The target is a GIY-YIG domain-containing protein from candidate division MSBL1, or possibly one domain of it.

Target sequence: MYYVYMLRLSDNSIYTGFTSDLEGRIKAHKSGRGSKYVKGRLPLKLVYVEKHKSRSEVMHRENQIKKWSKEKKEKLIQNQKPLKP

Starting nanobody, numbered sequentially along the chain: QVQLVESGGGSVQAGGSLRLSCAASGKTNGIMAMGWFRQAPGKEREGVAALEFVLGNTYYADSVKGRFTVSLDNAKNTVYLQMNSLKPEDTALYYCAAPQSLDFDMLDPSNYEYWGQGTQVTVSA

Predicted complex (target, then binder):
């Protein structure tokens, strides 16, 4: 199982990434071992997650999202359904 | 602004069962987890059980493992705590809570921003 995720950073920017290990990746970002961009903008909040069955699907989706404006990313975050297992 | 309302508390004899409910309303979009906490008189608030909605994992304090079950009714925006084989030491004010963002340290009350008012559970010997 693969995940696209979005982090809200300390400068209010949105960081988009993907992973096969959501908990491990978020812990790495929080400890400053994820990326230099995120490390320089801690603390972070996990604000969006999306599931995908294959690596190719998740990479395609992440590339698509990274081209979006901040406004479009914010709408995706705002429209996600609550309490969805 | 999220509102959480607990219900289902009450008095029961040891060995009995209760089911607590926590209904979420308001700006619930983006809530990725809910947890149950309890506080007995003179003690600190402690994590009891939690459910995160992204991976679907459940978390339990060692003292309640095998006796308590947390579950979700997504259609009703409601999380339940089924409490079986209750003991006098389970007597406490029970709170449900929701975090602003998922942290994966699920039984730590400092990771939760939205809190209900609590429901009393009393277990007599």
């Amino acid at each position: 199982m693969y995940y696209v995720y979005m982090l809200r950073l300390s400068d209010n920017s949105i960081y988009t990434g993907f992973t096969s290990d959501l908990e491990g990746r978020i812990k790495a970002h929080k400890s400053g071992r994820g990326s230099k961009y995120v490390k320089g903008r801690l603390p972070l909040k996990l604000v969006y997650v999306e599931k995908h069955k294959s690596r190719s699907e998740v990479m395609h989706r992440e590339n698509q999202i990274k081209k979006w404006s901040k406004e479009k990313k914010e709408k995706l975050i705002q429209n996600q359904k609550p309490l969805k297992p | 602004q999220v509102q959480l309302v607990e219900s289902g508390g009450g008095s029961v004899q040891a060995g009995g069962s209760l089911r607590l409910s926590c209904a979420a309303s308001g700006k619930t979009n983006g809530i990725m987890a809910m947890g149950w906490f309890r506080q007995a008189p003179g003690k600190e608030r402690e994590g009891v059980a939690a459910l995160e909605f992204v991976l679907g994992n459940t978390y339990y304090a060692d003292s309640v493992k095998g006796r308590f079950t947390v579950s979700l009714d997504n259609a009703k925006n409601t999380v339940y705590l089924q409490m079986n084989s209750l003991k006098p030491e389970d007597t406490a004010l029970y709170y449900c809570a929701a975090p602003q963002s998922l942290d994966f340290d699920m039984l730590d009350p400092s990771n939760y921003e939205y809190w209900g008012q609590g429901t009393q559970v009393t277990v007599s010997a």

All structures and effects on binding described here are computed estimates, and none has been checked by experiment.

What follows from changing P to S at position 99, in the binder's CDR3? The modelled interface improves greatly, and this mutant becomes the running best. Neither residue touches the target steadily, but binder L102 gains a backbone-to-backbone hydrogen bond with target L46, while framework N77 loses contact with target L83. Removing proline's rigid ring may let the loop settle against the target's strand.

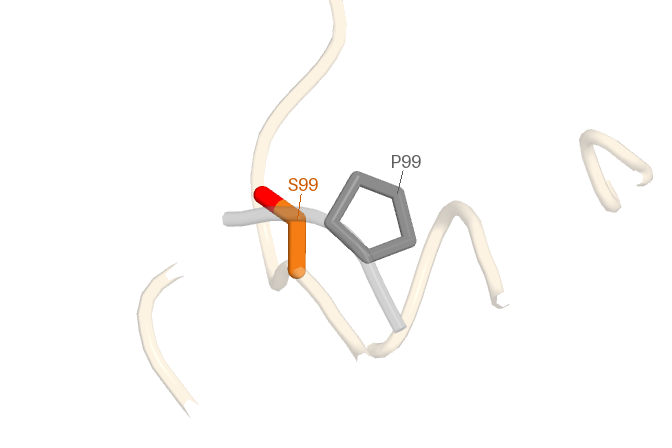
P to S at position 99, with the old side chain gray and the new one orange; target residues, blue in these close-ups, are too distant to appear here. Dashes in these pictures mark polar contacts in a single prediction; some don't hold up in repeat predictions, and the text doesn't count them.

How does F to W at position 104, also in CDR3, compare? It underperforms badly in silico. The phenylalanine lies against E23 and I26 on a target helix, whereas the tryptophan mutant cannot be placed reliably. The larger ring may not fit there.

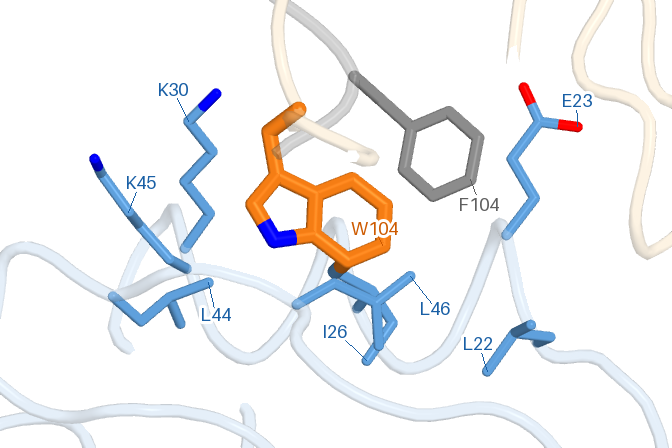
F to W at position 104, with target L22, E23, I26 and L46.

What about Y to W at position 59, in CDR2? This replacement is expected to reduce affinity sharply. The tyrosine hydrogen-bonds to target E23, and with tryptophan the binding mode becomes uncertain. Loss of the hydroxyl, added bulk or both could be responsible.

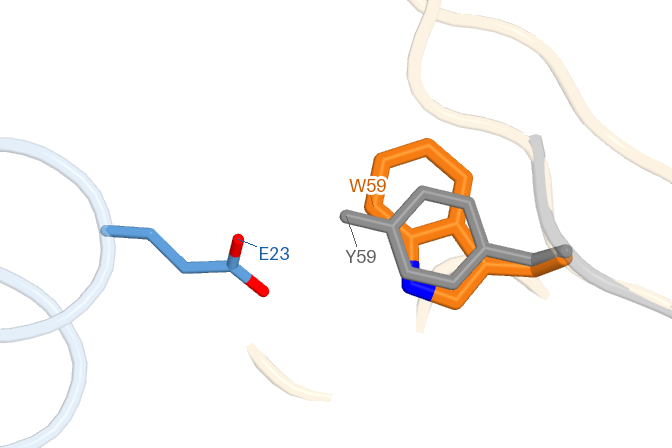
Y to W at position 59, overlaid on the earlier pose beside target E23.

What does D to N at position 103 do in CDR3? Predicted affinity is essentially unchanged, so the running best keeps D103. Asparagine preserves the packing and backbone hydrogen bond with target K30 but gives up the salt bridge. Binder D105 now pairs with K30 instead, which may compensate.

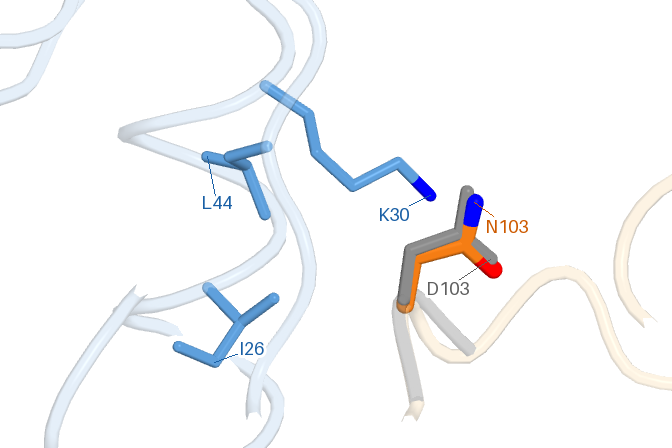
D to N at position 103, with target I26, K30 and L44.

How does the binder respond to F to Y at position 104? The modelled interface deteriorates severely. The ring's contacts with target E23 and I26 give way to an unreliable placement. Only a hydroxyl is added, suggesting little tolerance for extra length or polarity.

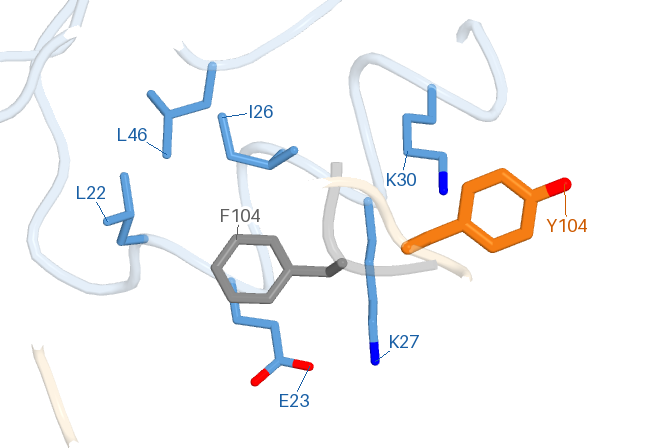
F to Y at position 104, overlaid on the earlier pose near target L22, E23 and I26.

And F to V at position 104? The mutant falls far behind the running best in silico, with no dependable binding geometry. Valine is hydrophobic, but probably too short to cover target E23 and I26 as the ring does.

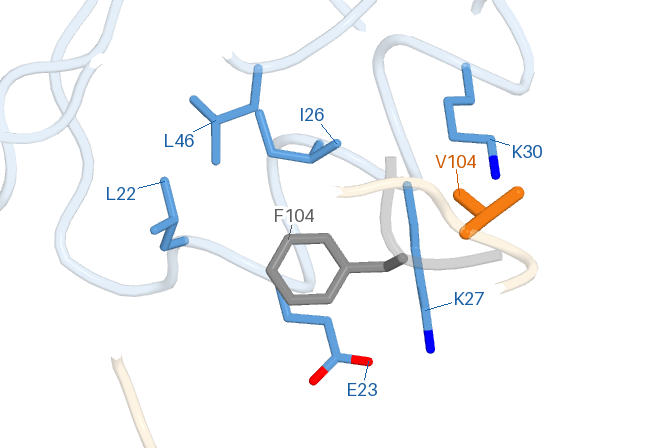
F to V at position 104, set on the earlier pose near target L22, E23 and I26.

What is the effect of L to F at position 102, in CDR3? A large drop in affinity is predicted. Leucine both nestles against target L46 and hydrogen-bonds to its backbone, while the mutant has no convincing placement. A rigid ring may keep the two backbones apart.

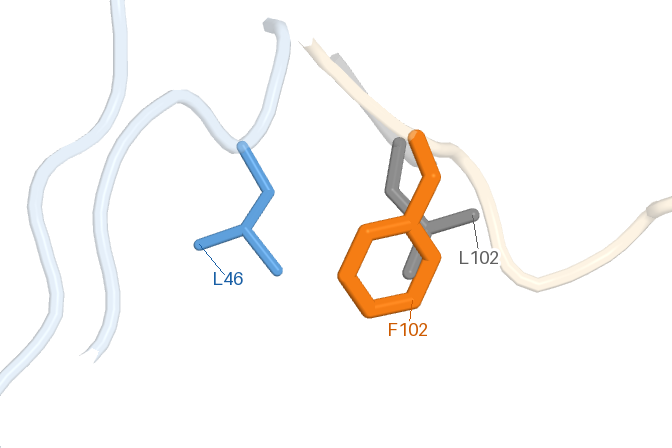
L to F at position 102, beside target L46.

How does F to T at position 53, in CDR2, fare? It performs about equally in silico and is not kept. Threonine still touches target L83, so the ring seems dispensable. Elsewhere, binder L55, L72 and F104 gain packing with target K51, L83 and L46, respectively. Binder M32 and V54 lose theirs with target L46 and V49, and binder N29 loses its hydrogen bond to the backbone of target Q80. These shifts may roughly cancel.

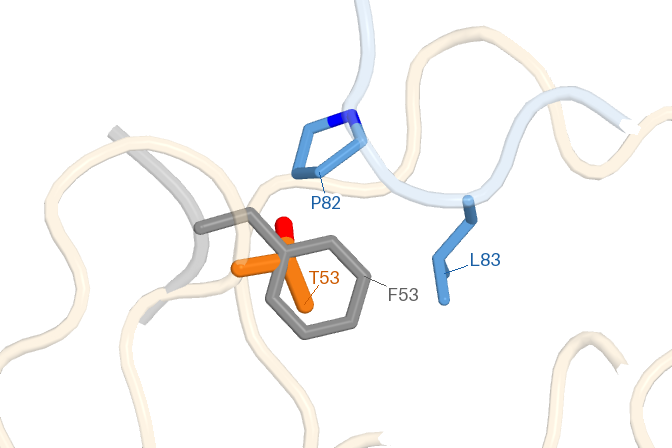
F to T at position 53, with the old binder overlaid on the new pose near target P82 and L83.

What happens with N to G at position 57, also in CDR2? The modelled interface is about as good as before, and N57 stays. Glycine gives up asparagine's hydrogen bond to target E23. That bond apparently adds little, perhaps because binder Y59 also engages E23.

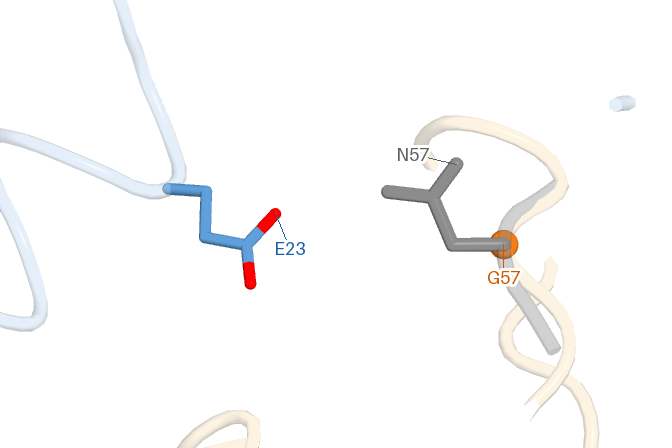
N to G at position 57, beside target E23.

What comes of L to D at position 55, in the same loop? It is expected to reduce affinity greatly. Leucine rests against Y3 on a target strand, but the mutant adopts a different pose in which aspartate hydrogen-bonds to target N63. A charged group is probably a poor substitute for a nonpolar one against that aromatic ring.

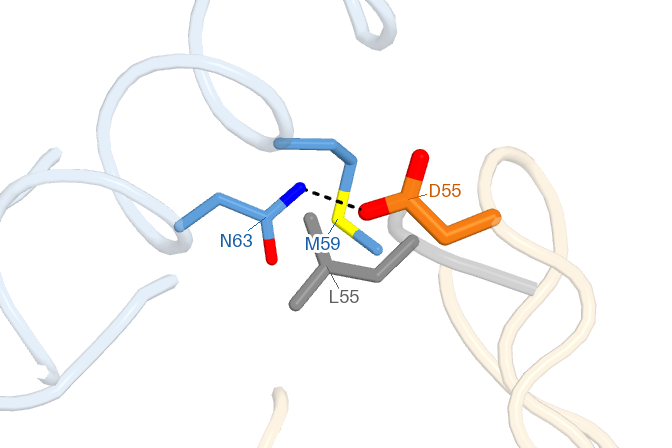
L to D at position 55, with the old binder overlaid on the new pose near target M59 and N63.

How does L to V at position 102 turn out? It heavily underperforms in silico, leaving the complex poorly defined. Valine is shorter and branches next to the backbone, which could disturb both the packing and the hydrogen bond with target L46. Since phenylalanine also fares poorly, leucine's particular shape seems to matter.

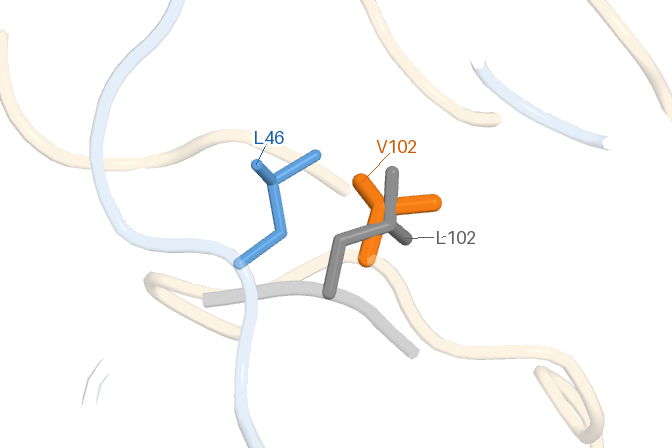
L to V at position 102, overlaid on the earlier pose beside target L46.

What does F to L at position 104 bring? The modelled interface is much worse, and the binder's placement is doubtful. Leucine is nearer to phenylalanine in size than valine is, but lacks the flat face that may suit target E23 and I26.

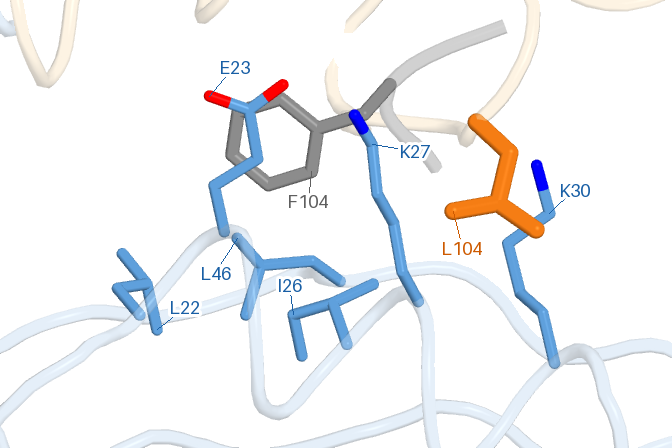
F to L at position 104, set on the earlier pose near target L22, E23 and I26.

What about D to Y at position 103? Expected affinity falls steeply. Aspartate's close engagement with target K30 is replaced by no trustworthy arrangement. Because neutral asparagine is tolerated, tyrosine's bulk is a likelier cause than the missing charge alone.

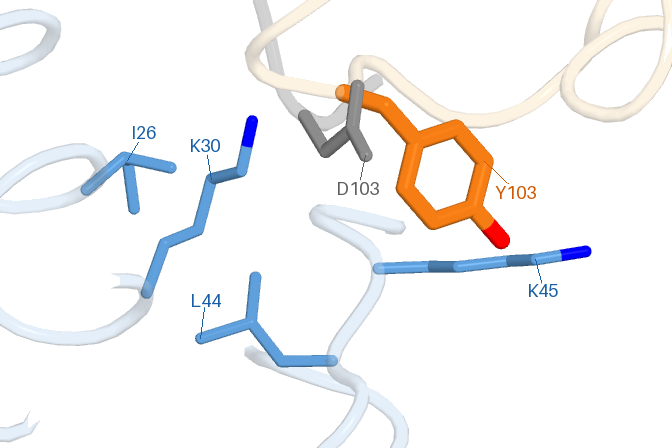
D to Y at position 103, overlaid on the earlier pose near target I26, K30 and L44.

Where does L to W at position 102 lead? The mutant substantially underperforms in silico and has no well-supported binding mode. Tryptophan probably crowds the spot where leucine packs and hydrogen-bonds with target L46.

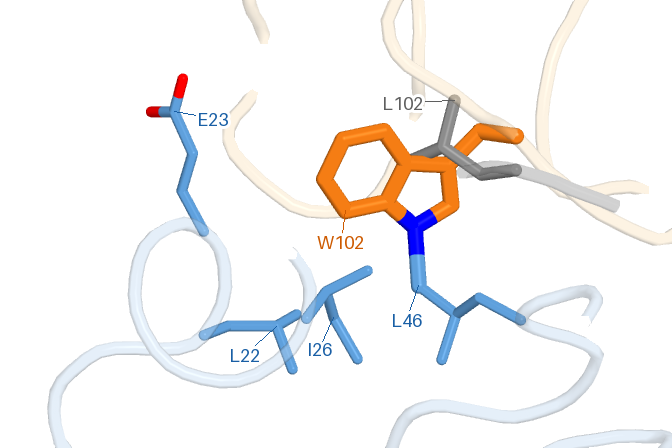
L to W at position 102, with target L22, E23, I26 and L46.

How does F to H at position 104 compare? The modelled interface deteriorates drastically, and the pose is left in doubt. Histidine retains a flat ring, but a smaller, more polar one, which may pack poorly against target I26 and the carbon chain of E23.

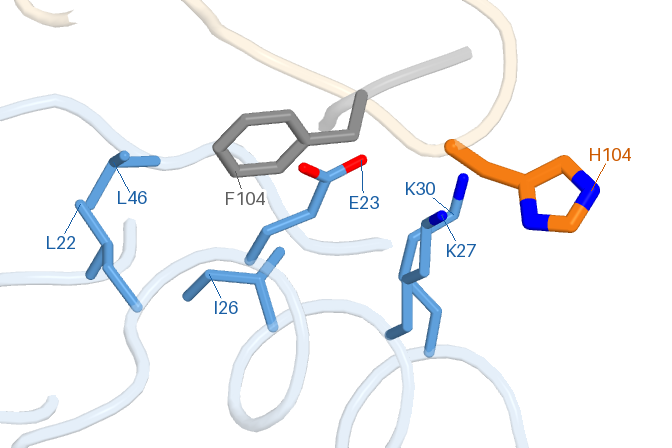
F to H at position 104, overlaid on the earlier pose near target L22, E23 and I26.

What results from L to F at position 51, in CDR2? This replacement is expected to enhance affinity, and it joins S99 in the new running best. Leucine makes no lasting target contact, whereas phenylalanine reaches P85 at the end of the target chain. Aromatic rings often pack well against proline, which plausibly explains the gain.

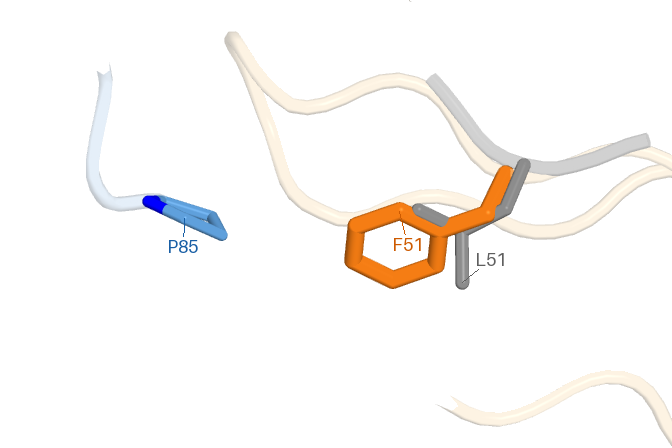
L to F at position 51, beside target P85.

With F51 in place, what does F to V at position 104 do? It again underperforms by a wide margin in silico, with no credible placement. In this running best, F104 touches target L22 as well as E23 and I26, a patch valine probably cannot span.

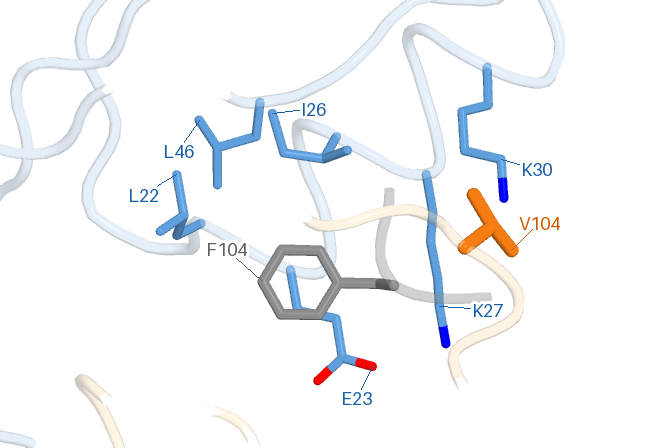
F to V at position 104 in the F51 design, overlaid on the earlier pose near target L22, E23 and I26.

What is the outcome of D to K at position 103? A major loss of affinity is predicted, and the binding geometry becomes uncertain. The replacement puts a long, positive side chain where aspartate forms a salt bridge with target K30, so repulsion and size may both contribute.

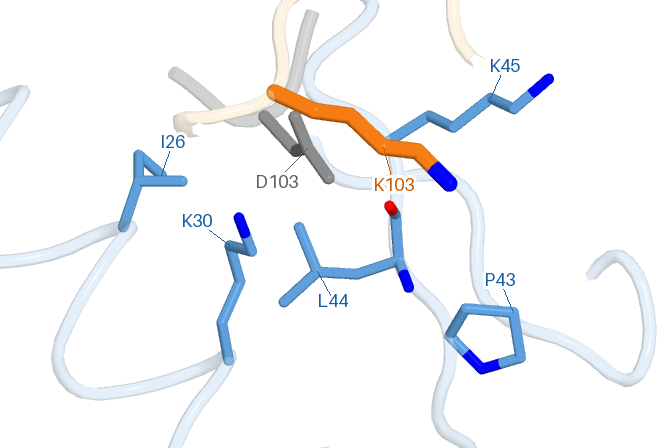
D to K at position 103, set on the earlier pose near target K30, L44 and K45.

And F to K at position 104? The modelled interface deteriorates sharply, with no reliable arrangement of the two chains. Although lysine could in principle pair with target E23, a flexible, charged chain seems unable to stand in for the ring against L22 and I26.

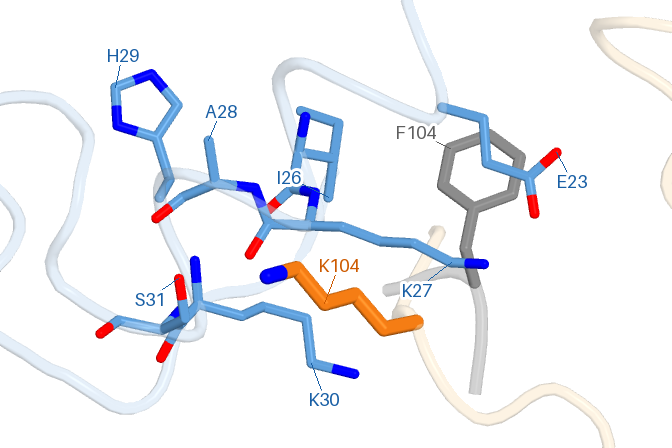
F to K at position 104, overlaid on the earlier pose near target E23, I26, K27 and K30.

The best design overall carries P to S at position 99 and L to F at position 51. It far outperforms the starting nanobody in silico, although confidence in its predicted interface is only moderate.

Final sequence: QVQLVESGGGSVQAGGSLRLSCAASGKTNGIMAMGWFRQAPGKEREGVAAFEFVLGNTYYADSVKGRFTVSLDNAKNTVYLQMNSLKPEDTALYYCAASQSLDFDMLDPSNYEYWGQGTQVTVSA

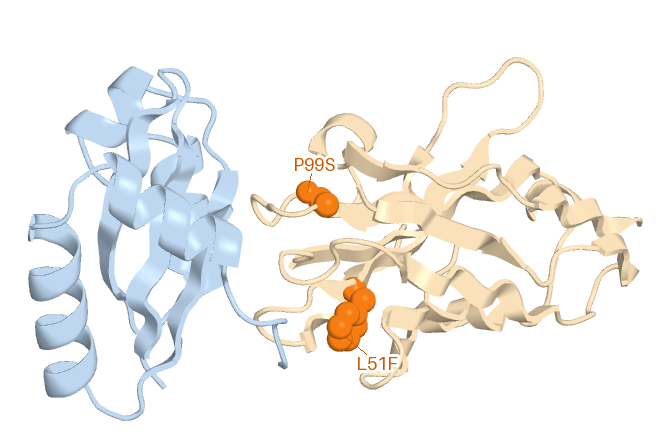
The final complex, with the target pale blue, the binder pale orange and the side chains that differ from the start as orange spheres.

For this target, the predictions favor a CDR3 fitted closely against a helix and a neighboring strand. Binder position 104 calls for phenylalanine on target L22, E23 and I26, and position 102 for leucine on target L46, supported by a backbone hydrogen bond. Position 103 suits a compact aspartate or asparagine beside target K30. Serine is preferred to proline at position 99, probably for its effect on the loop.

In CDR2, the models favor F51 against target P85, L55 against target Y3, and Y59 hydrogen-bonded to target E23, while positions 53 and 57 tolerate the smaller residues tried. Binder N29 and M32 in CDR1, along with V54 and S101, also contact the target, but their preferences are untested. The predictions argue against larger, smaller or more polar residues at binder position 104, aromatics or valine at 102, tyrosine or lysine at 103, aspartate at 55 and tryptophan at 59.